Side-chain swaps in an antibody against a RelE/ParE family toxin

How does an antibody fit a surface where greasy side chains, charged groups and exposed backbone lie close together? Covering the nonpolar parts is favorable, but polar groups buried along the way need partners to replace the water they lose. That is the problem posed by the loops and helix of this site, on a type II toxin-antitoxin system RelE/ParE family toxin from Eggerthellaceae. Every structure and binding effect described here is computed, not measured.

The target: MTGEEARPYQVLLTEGAKQTYKRIPSGKALNRIDRMLDVLDTVPDIGSVYRPLYEAATPPFELKVVYADRYGIYYRVLEEIGQVHVYYIEDQRRDPLNRFSC

The starting antibody Fv: VH: QVQLVQSGAEVKKPGASVKVSCKASGYTFTSRLINWMRQAPGQGLEWMGWIFPKNGLTTYADKFQGRVTFTLDTSISTAYMELSRLRSDDTAVYYCARGGPSRTYLAYWGQGTLVTVSS VL: DVVMTQSPLSLPVTLGQPASISCRSSQSLLNSNGKNYLHWYLQKPGQSPQLLIYLASNRASGVPDRFSGSGSGTDFTLKISRVEAEDVGVYYCMQTVSIPFTFGQGTKLEIK

In silico complex, binder last:
């Protein structure tokens, strides 16, 4: 049908995203996050361009977001090298002004 | 040749549920998203959500959250859409469609399933 | 939600003449990968939709070269260089940059 061939993406978490992942207390949330990361491995384009409500909540560069339960997974697709870089995994009940701060 | 074959037309009363099937062939069933759309008579298309057959993860459009459930039977390469608590404005043709290889455009569509909700 | 607005909604065309359909979005469809996540479908009478153009300008396999897509950001155009009888139906644009994925209202092309 289309001329475009399937290719896998390698999903990589930044060190900060890994630390956040390890601190998530809910096994159900972790399972849902894991399944969403598998989708990004296959169809990374399913996320939305993240548009912050406040300038102070703006990430340092343009990111895409998908949601697993109450967690946002913030990522970037590096098409030339076939990689998905997950920069943040943030609880959406957290104040937006504090989501991307250390 | 990719093919999506849907179950036949249904007539339902308000308050009932309907389950539409979508049998896939011609590709590895677990390798692509299955999207569901609907089209009310004489109207445009509306996206309802997707399911990822590899691991069963679903995403539903907010409008349908709480009333729609997507499921799978991977042994027969089939996806299902169940819509509950039907209303007359749920009368529509329901479509399944498979996405492109690593993209979100809808490359292959099922033939559609008319669901009529009338009292 | 990203709102997709097509014009015209009704497009009577003489056989052999060109046709042009506009699609505008309420938000940019340009992804950071340089691609526009805007797709065009044709629904012929009594049929399910079929993909014509993906990612703004790529023809799907089997689609005649008289169909072309162009545009970027928020403004997109589908052109048919010479309309044939088999081109009759309703044309839809669709965005897949943001959930929920949304369609334009449709443009009904008919031969006058």
């Amino acid at each position: 049908m289309t001329g475009e061939e399937a290719r896998p993406y390698q999903v990589l978490l930044t060190e900060g995203a890994k630390q956040t992942y390890k601190r998530i207390p809910s096994g159900k949330a972790l399972n849902r996050i894991d399944r969403m990361l598998d989708v990004l491995d296959t169809v990374p384009d399913i996320g939305s361009v993240y548009r912050p409500l406040y300038e102070a909540a703006t990430p340092p560069f343009e990111l895409k977001v998908v949601y697993a339960d109450r967690y946002g997974i913030y990522y970037r697709v590096l098409e030339e090298i076939g990689q998905v870089h997950v920069y943040y995994i943030e609880d959406q009940r957290r104040d937006p002004l504090n989501r991307f701060s250390c | 040749q990719v093919q999506l074959v849907q179950s036949g037309a249904e007539v339902k009363k308000p308050g009932a549920s309907v389950k539409v099937s979508c049998k896939a062939s011609g590709y590895t069933f677990t390798s692509r998203l299955i999207n569901w759309m609907r089209q009310a008579p004489g109207q445009g298309l509306e996206w309802m959500g997707w399911i990822f057959p590899k691991n069963g993860l679903t995403t539903y459009a907010d409008k349908f959250q709480g009333r729609v459930t997507f499921t799978l039977d991977t042994s027969i390469s089939t996806a299902y859409m169940e819509l509950s608590r039907l209303r007359s404005d749920d009368t529509a043709v329901y479509y399944c469609a498979r996405g492109g290889p690593s993209r979100t455009y809808l490359a292959y569509w099922g033939q559609g399933t008319l669901v009529t909700v009338s009292s | 939600d990203v709102v997709m607005t097509q014009s015209p909604l009704s497009l009577p065309v003489t056989l052999g003449q060109p046709a042009s359909i506009s699609c505008r979005s309420s938000q940019s469809l340009l992804n950071s990968n340089g691609k526009n996540y805007l797709h065009w479908y044709l629904q012929k009478p009594g049929q399910s939709p079929q993909l014509l153009i993906y990612l703004a300008s790529n023809r799907a396999s089997g689609v005649p070269d008289r169909f072309s897509g162009s545009g970027s950001g928020t403004d997109f155009t589908l052109k048919i260089s010479r309309v044939e009888a088999e081109d009759v139906g309703v044309y839809y644009c669709m965005q897949t940059v943001s959930i929920p994925f949304t369609f334009g209202q449709g443009t009904k092309l008919e031969i006058k």

Numbering runs sequentially along each chain, not by an antibody scheme. Binder residues are marked VH or VL, and each mutant is compared with the working design, the best so far.

Rank VH Ser102→Asn against the starting design: which binds more strongly?

Prediction: The mutant appears stronger and becomes the working design. Serine at this CDR-H3 position hydrogen-bonds to the backbone of target Arg7. Asparagine keeps that bond, adds one to the backbone of target Thr42, and lies against target Ala6, Arg7 and Tyr9. VH Leu33 and VL Phe101 also gain contact with target Ile46. The amide, both donor and acceptor, probably helps by bridging separate stretches of backbone.

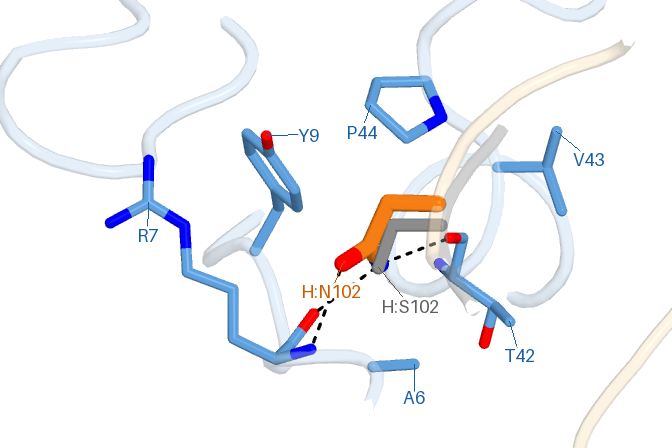
VH Ser102→Asn, with the old side chain gray, the new one orange, and target residues including Arg7, Tyr9 and Thr42 blue. In every panel, a dashed line is a polar contact in that particular model; the text goes by what most predictions agree on, which may be fewer bonds.

Suppose someone makes the swap VH Arg32→Phe. Would that be an upgrade?

Prediction: No, more of a wash, so it is set aside. The CDR-H1 arginine hydrogen-bonds to the backbone of target Glu4, whereas phenylalanine only grazes target Ala6. That bond seems to be worth little.

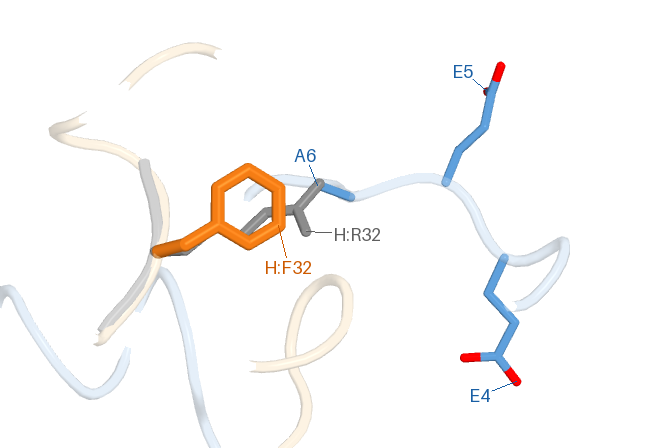
VH Arg32→Phe beside target Glu4, Glu5 and Ala6.

Weaker or stronger: the binder with VL Ser32→Asp?

Prediction: Neither, and serine stays. This CDR-L1 serine hydrogen-bonds to target Glu62 through both backbone and side chain. Aspartate trades those bonds for a salt bridge to target Arg76, while bringing its negative charge close to target Glu62. The gain and the costs plausibly cancel.

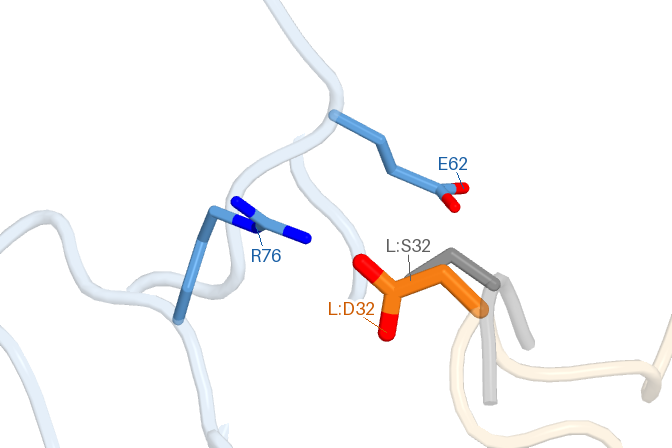
VL Ser32→Asp with target Glu62 and Arg76.

If I introduce VH Trp50→Val, does binding go down?

Prediction: Yes, it drops, so tryptophan is kept. Its broad ring in CDR-H2 covers target Met36, Val39 and Ile46, while valine only brushes the last of these. VH Leu57 picks up target Val39, but VH Leu33 loses target Ile46. Valine is nonpolar too, yet apparently too small to cover this hydrophobic patch.

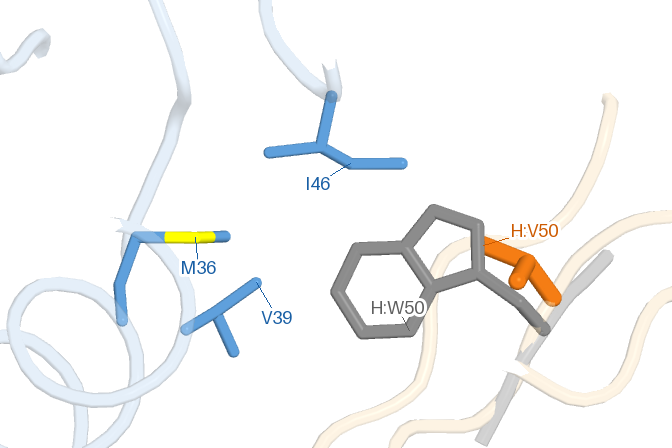
VH Trp50→Val with target Met36, Val39 and Ile46.

Is VH Asn102→Trp an improvement or a regression?

Prediction: A regression. Tryptophan spreads across target residues Glu5 through Tyr9, touches target Thr42 and hydrogen-bonds to the Glu5 backbone, while VL Asn33 gains a bond to target Glu79. However, asparagine's bonds to the backbone of target Arg7 and Thr42 disappear. Wider contact seems a poor substitute for well-placed polar groups here.

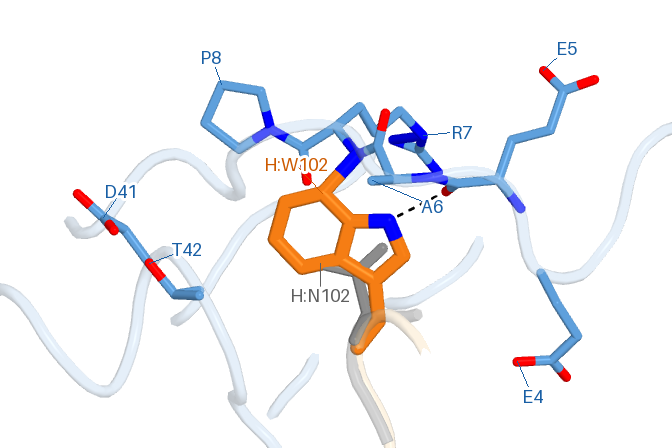
VH Asn102→Trp among target Glu5, Ala6, Arg7, Pro8 and Thr42.

Is binding lower or higher after VH Asn102→Gly?

Prediction: Lower. With no side chain, glycine gives up the amide's hydrogen bonds and packing, leaving only faint contact with target Ala6 and the stretch from Thr42 to Asp45. It may also loosen CDR-H3, making the loop more costly to hold in place.

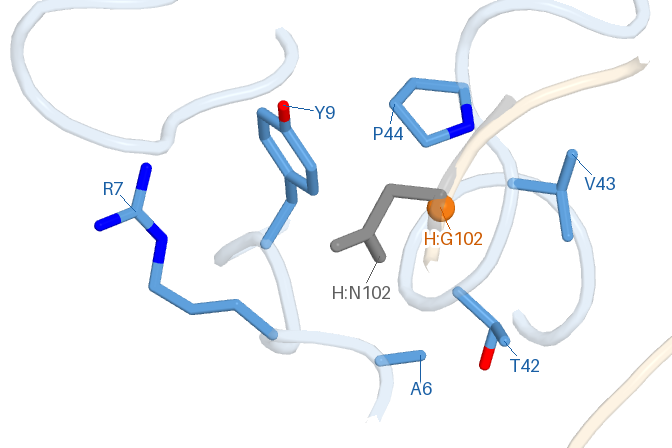
VH Asn102→Gly with target Ala6, Arg7, Tyr9 and Thr42.

Which binds more strongly, the working design or the mutant with VH Asn102→Asp + VL Val97→Leu?

Prediction: The working design, by a wide margin. Aspartate resembles asparagine in shape but cannot donate a hydrogen bond from its charged side chain, and the bonds to target Arg7 and Thr42 vanish. It also sits near the acidic target Asp45. In CDR-L3, leucine rests against target Val49 but lacks valine's backbone-to-backbone bond with it. VL Asn33 gains a bond to target Glu79. Either swap, or both, could cause the large loss.

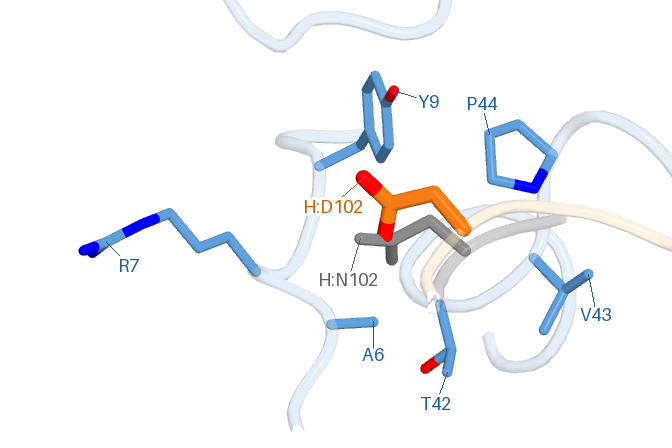
VH Asn102→Asp with target Arg7, Tyr9, Thr42, Val43 and Pro44.

Would swapping in VL Ser28→Glu be an upgrade?

Prediction: No, roughly a tie, and it is not kept. Either residue at this CDR-L1 position hydrogen-bonds to target Arg51 through its main chain. Glutamate forms no salt bridge despite the nearby positive charge, which may be why it adds nothing.

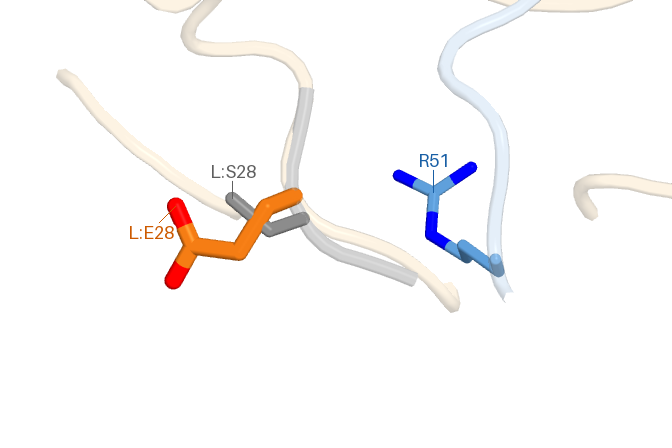
VL Ser28→Glu next to target Arg51.

Weaker or stronger: the binder carrying VH Asn102→Ala?

Prediction: Weaker, so asparagine remains. Alanine's methyl group only skims target Tyr9 and the stretch from Thr42 to Asp45, and it cannot hydrogen-bond. With serine, glycine, alanine and tryptophan all ranking below asparagine, the likely requirement is a polar group with the reach and geometry to link target Arg7 and Thr42.

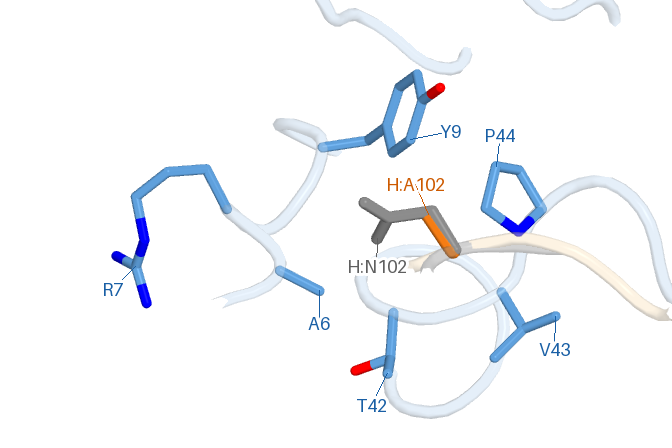
VH Asn102→Ala with target Arg7, Tyr9, Thr42 and Val43.

Does binding go down if I introduce VH Asn55→Leu?

Prediction: Yes, it falls sharply. The CDR-H2 asparagine lies against target Arg35, in a helix, and its side chain hydrogen-bonds to that residue's backbone. Leucine keeps the bond made by the binder's own main chain and adds contact with target Asp38, but loses the side-chain bond. Placing a nonpolar group against polar backbone and a carboxylate is probably costly.

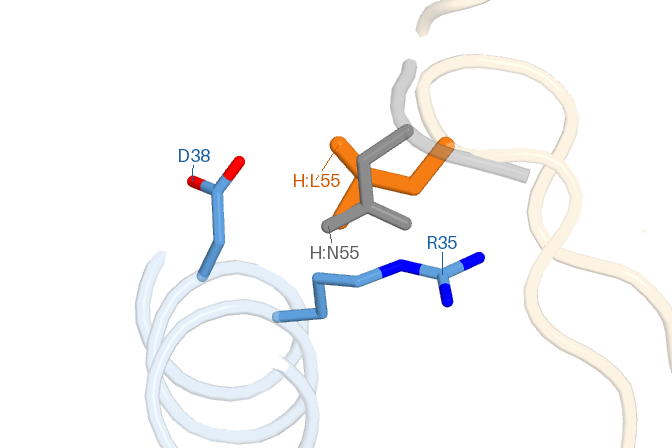
VH Asn55→Leu with target Arg35 and Asp38.

In terms of binding, is VH Leu33→Tyr an improvement or a regression?

Prediction: A large regression. The CDR-H1 leucine nestles against target Val43 and Ile46. Tyrosine retains only the latter, and VH Trp50 loses contact with target Met36. The longer, rigid ring with its polar tip seems to disturb the fit across the hydrophobic patch.

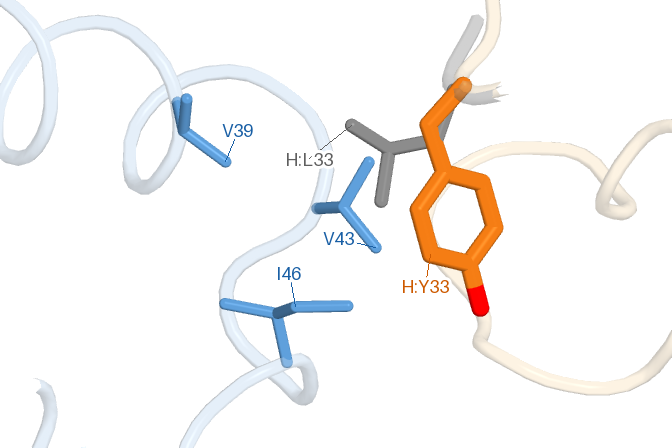
VH Leu33→Tyr with target Val39, Val43 and Ile46.

After VL Ile99→Asp, is binding lower or higher?

Prediction: Higher, and the swap joins VH Asn102 in the working design. Both residues at this CDR-L3 position use their backbone to hydrogen-bond to target Ser48, so the contacts do not explain the gain.

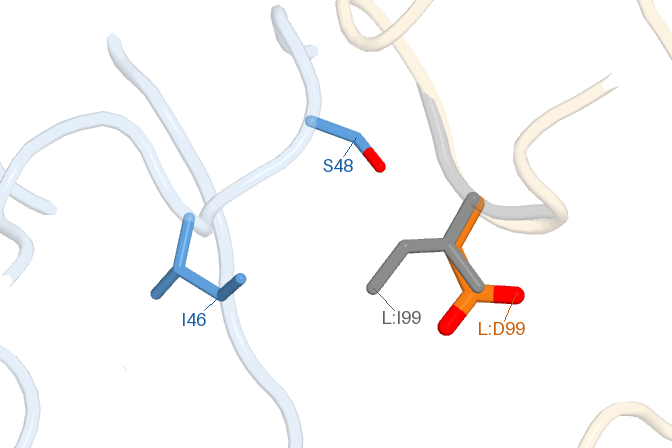
VL Ile99→Asp with target Ile46 and Ser48.

Rank VH Arg32→Phe + VL Asn31→Asp against the working design: which binds more strongly?

Prediction: The mutant appears stronger, and both swaps are carried forward. In CDR-L1, asparagine has only glancing contact with target Val49, Glu62 and Lys64, whereas aspartate forms a salt bridge with that lysine. VH Arg32 has no stable target contact by now, and phenylalanine just brushes target Glu4. Elsewhere, target Glu4 gains a salt bridge with VH Arg98 and contact with VH Tyr108, and VH Arg103 hydrogen-bonds to target Tyr9. The aspartate's charge pairing is a plausible contributor, since the VH swap made little difference earlier, but the VL swap is never tested alone and cannot take sole credit.

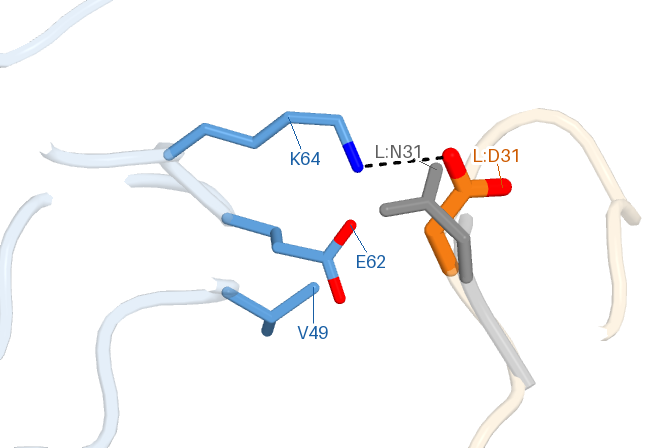
VL Asn31→Asp with target Val49, Glu62 and Lys64.

Suppose VH Pro101→Gly goes in. Is that an upgrade?

Prediction: No, it comes out about even, and proline stays. The CDR-H3 proline sits against target Ala6, while glycine only skirts target residues Gly3 through Ala6. The salt bridge from VH Arg98 to target Glu4 is lost as well. These contacts near the target's N-terminus appear dispensable.

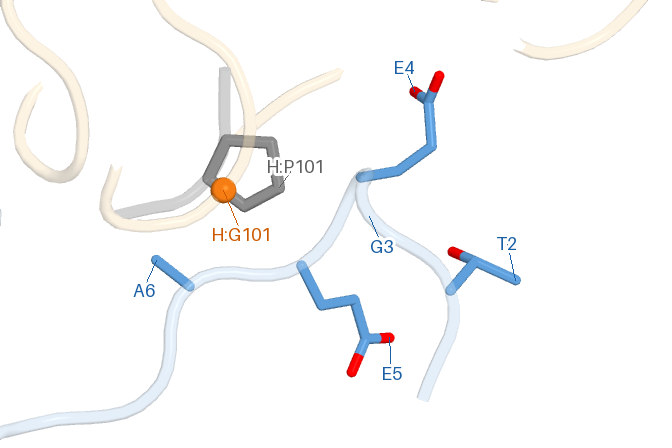
VH Pro101→Gly alongside target residues Thr2 through Ala6.

With VL Ser98→Thr, is the binder weaker or stronger?

Prediction: Neither, so the working design is unchanged. The CDR-L3 serine hardly meets target Ser48 at this stage, and threonine hydrogen-bonds to it. Such a bond may merely replace one with water, for little net gain.

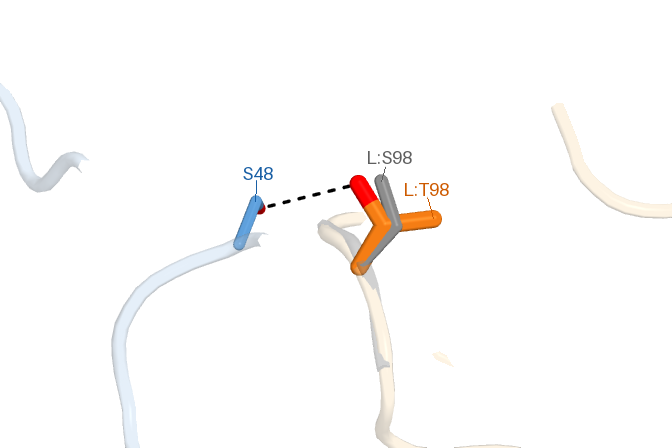
VL Ser98→Thr next to target Ser48.

If I introduce VL Ala60→Phe, does binding go down?

Prediction: No, it holds steady, and alanine is retained. Neither residue at this CDR-L2 position makes lasting contact with the target, so the added ring presumably has nothing to grip.

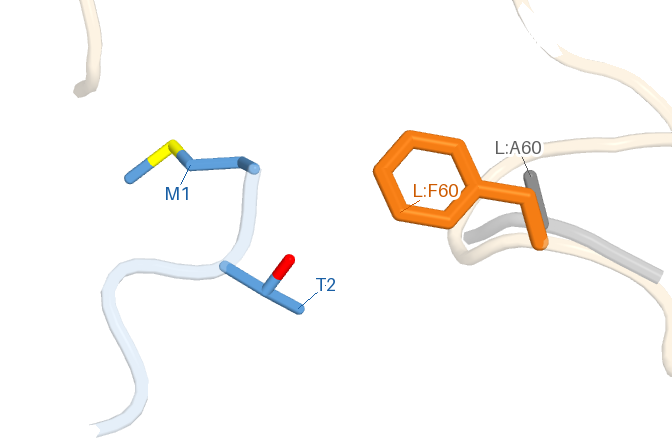
VL Ala60→Phe with target Met1 and Thr2.

Is the VL Ser32→His mutant an improvement or a regression?

Prediction: Neither; it performs on par and is not adopted. Histidine keeps the main-chain bond to target Glu62 but loses the one from serine's hydroxyl. It instead hydrogen-bonds to target Arg76 and the backbone of target Val77, while VH Tyr108 loses contact with target Glu4. As with aspartate here, one set of polar contacts seems to replace another of similar value.

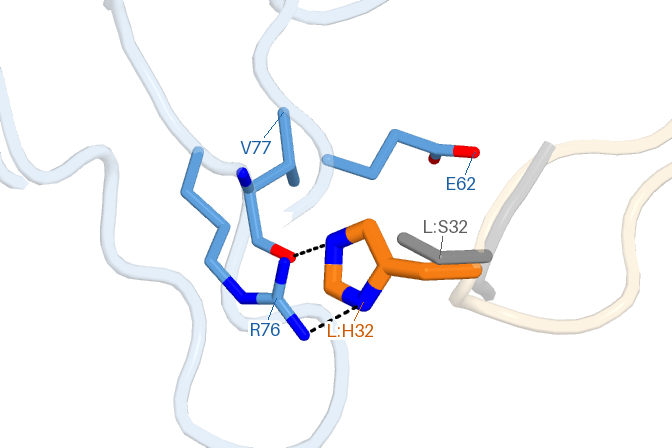
VL Ser32→His with target Glu62, Arg76 and Val77.

The best design overall carries VH Arg32→Phe + VH Ser102→Asn + VL Asn31→Asp + VL Ile99→Asp. It is predicted to bind far better than the start, and its interface is modelled with confidence.

Its sequence: VH: QVQLVQSGAEVKKPGASVKVSCKASGYTFTSFLINWMRQAPGQGLEWMGWIFPKNGLTTYADKFQGRVTFTLDTSISTAYMELSRLRSDDTAVYYCARGGPNRTYLAYWGQGTLVTVSS VL: DVVMTQSPLSLPVTLGQPASISCRSSQSLLDSNGKNYLHWYLQKPGQSPQLLIYLASNRASGVPDRFSGSGSGTDFTLKISRVEAEDVGVYYCMQTVSDPFTFGQGTKLEIK

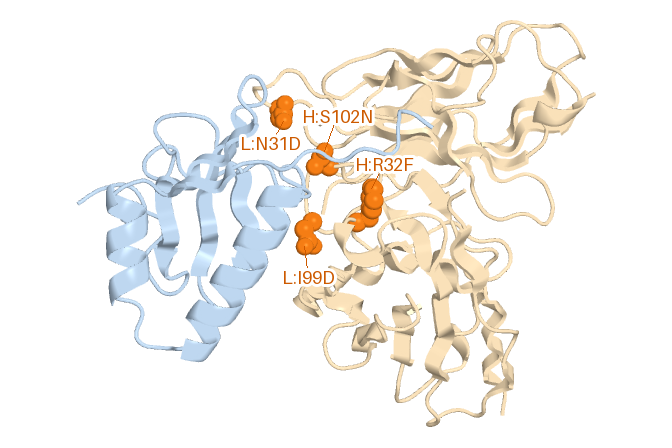
The whole final complex, with the target pale blue, the binder pale orange, and side chains that differ from the start as orange spheres.

What, then, does this target want from a binder?

The predictions favor a closely fitted nonpolar cover for target Met36, Val39, Val43 and Ile46, supplied by the large ring of VH Trp50 and the aliphatic side chain of VH Leu33. Beside it, they favor neutral amides that reach the target's backbone: VH Asn102 for target Arg7 and Thr42, and VH Asn55 for target Arg35. The modelled interface also includes salt bridges from VH Arg103 to target Asp45 and Glu79, though no swap tests them.

On the light chain, the predictions favor VL Asp31 facing target Lys64, at least in company with VH Phe32, and VL Asp99, for reasons that remain unclear. The swaps tried at VL positions 28, 32, 60 and 98 and at VH position 101 make little predicted difference, even when they add a polar contact. The changes to avoid, by these predictions, are shrinking VH Trp50, enlarging VH Leu33 to tyrosine, making VH Asn55 nonpolar, and trading the amide of VH Asn102 for something tiny, bulky or, less certainly, acidic.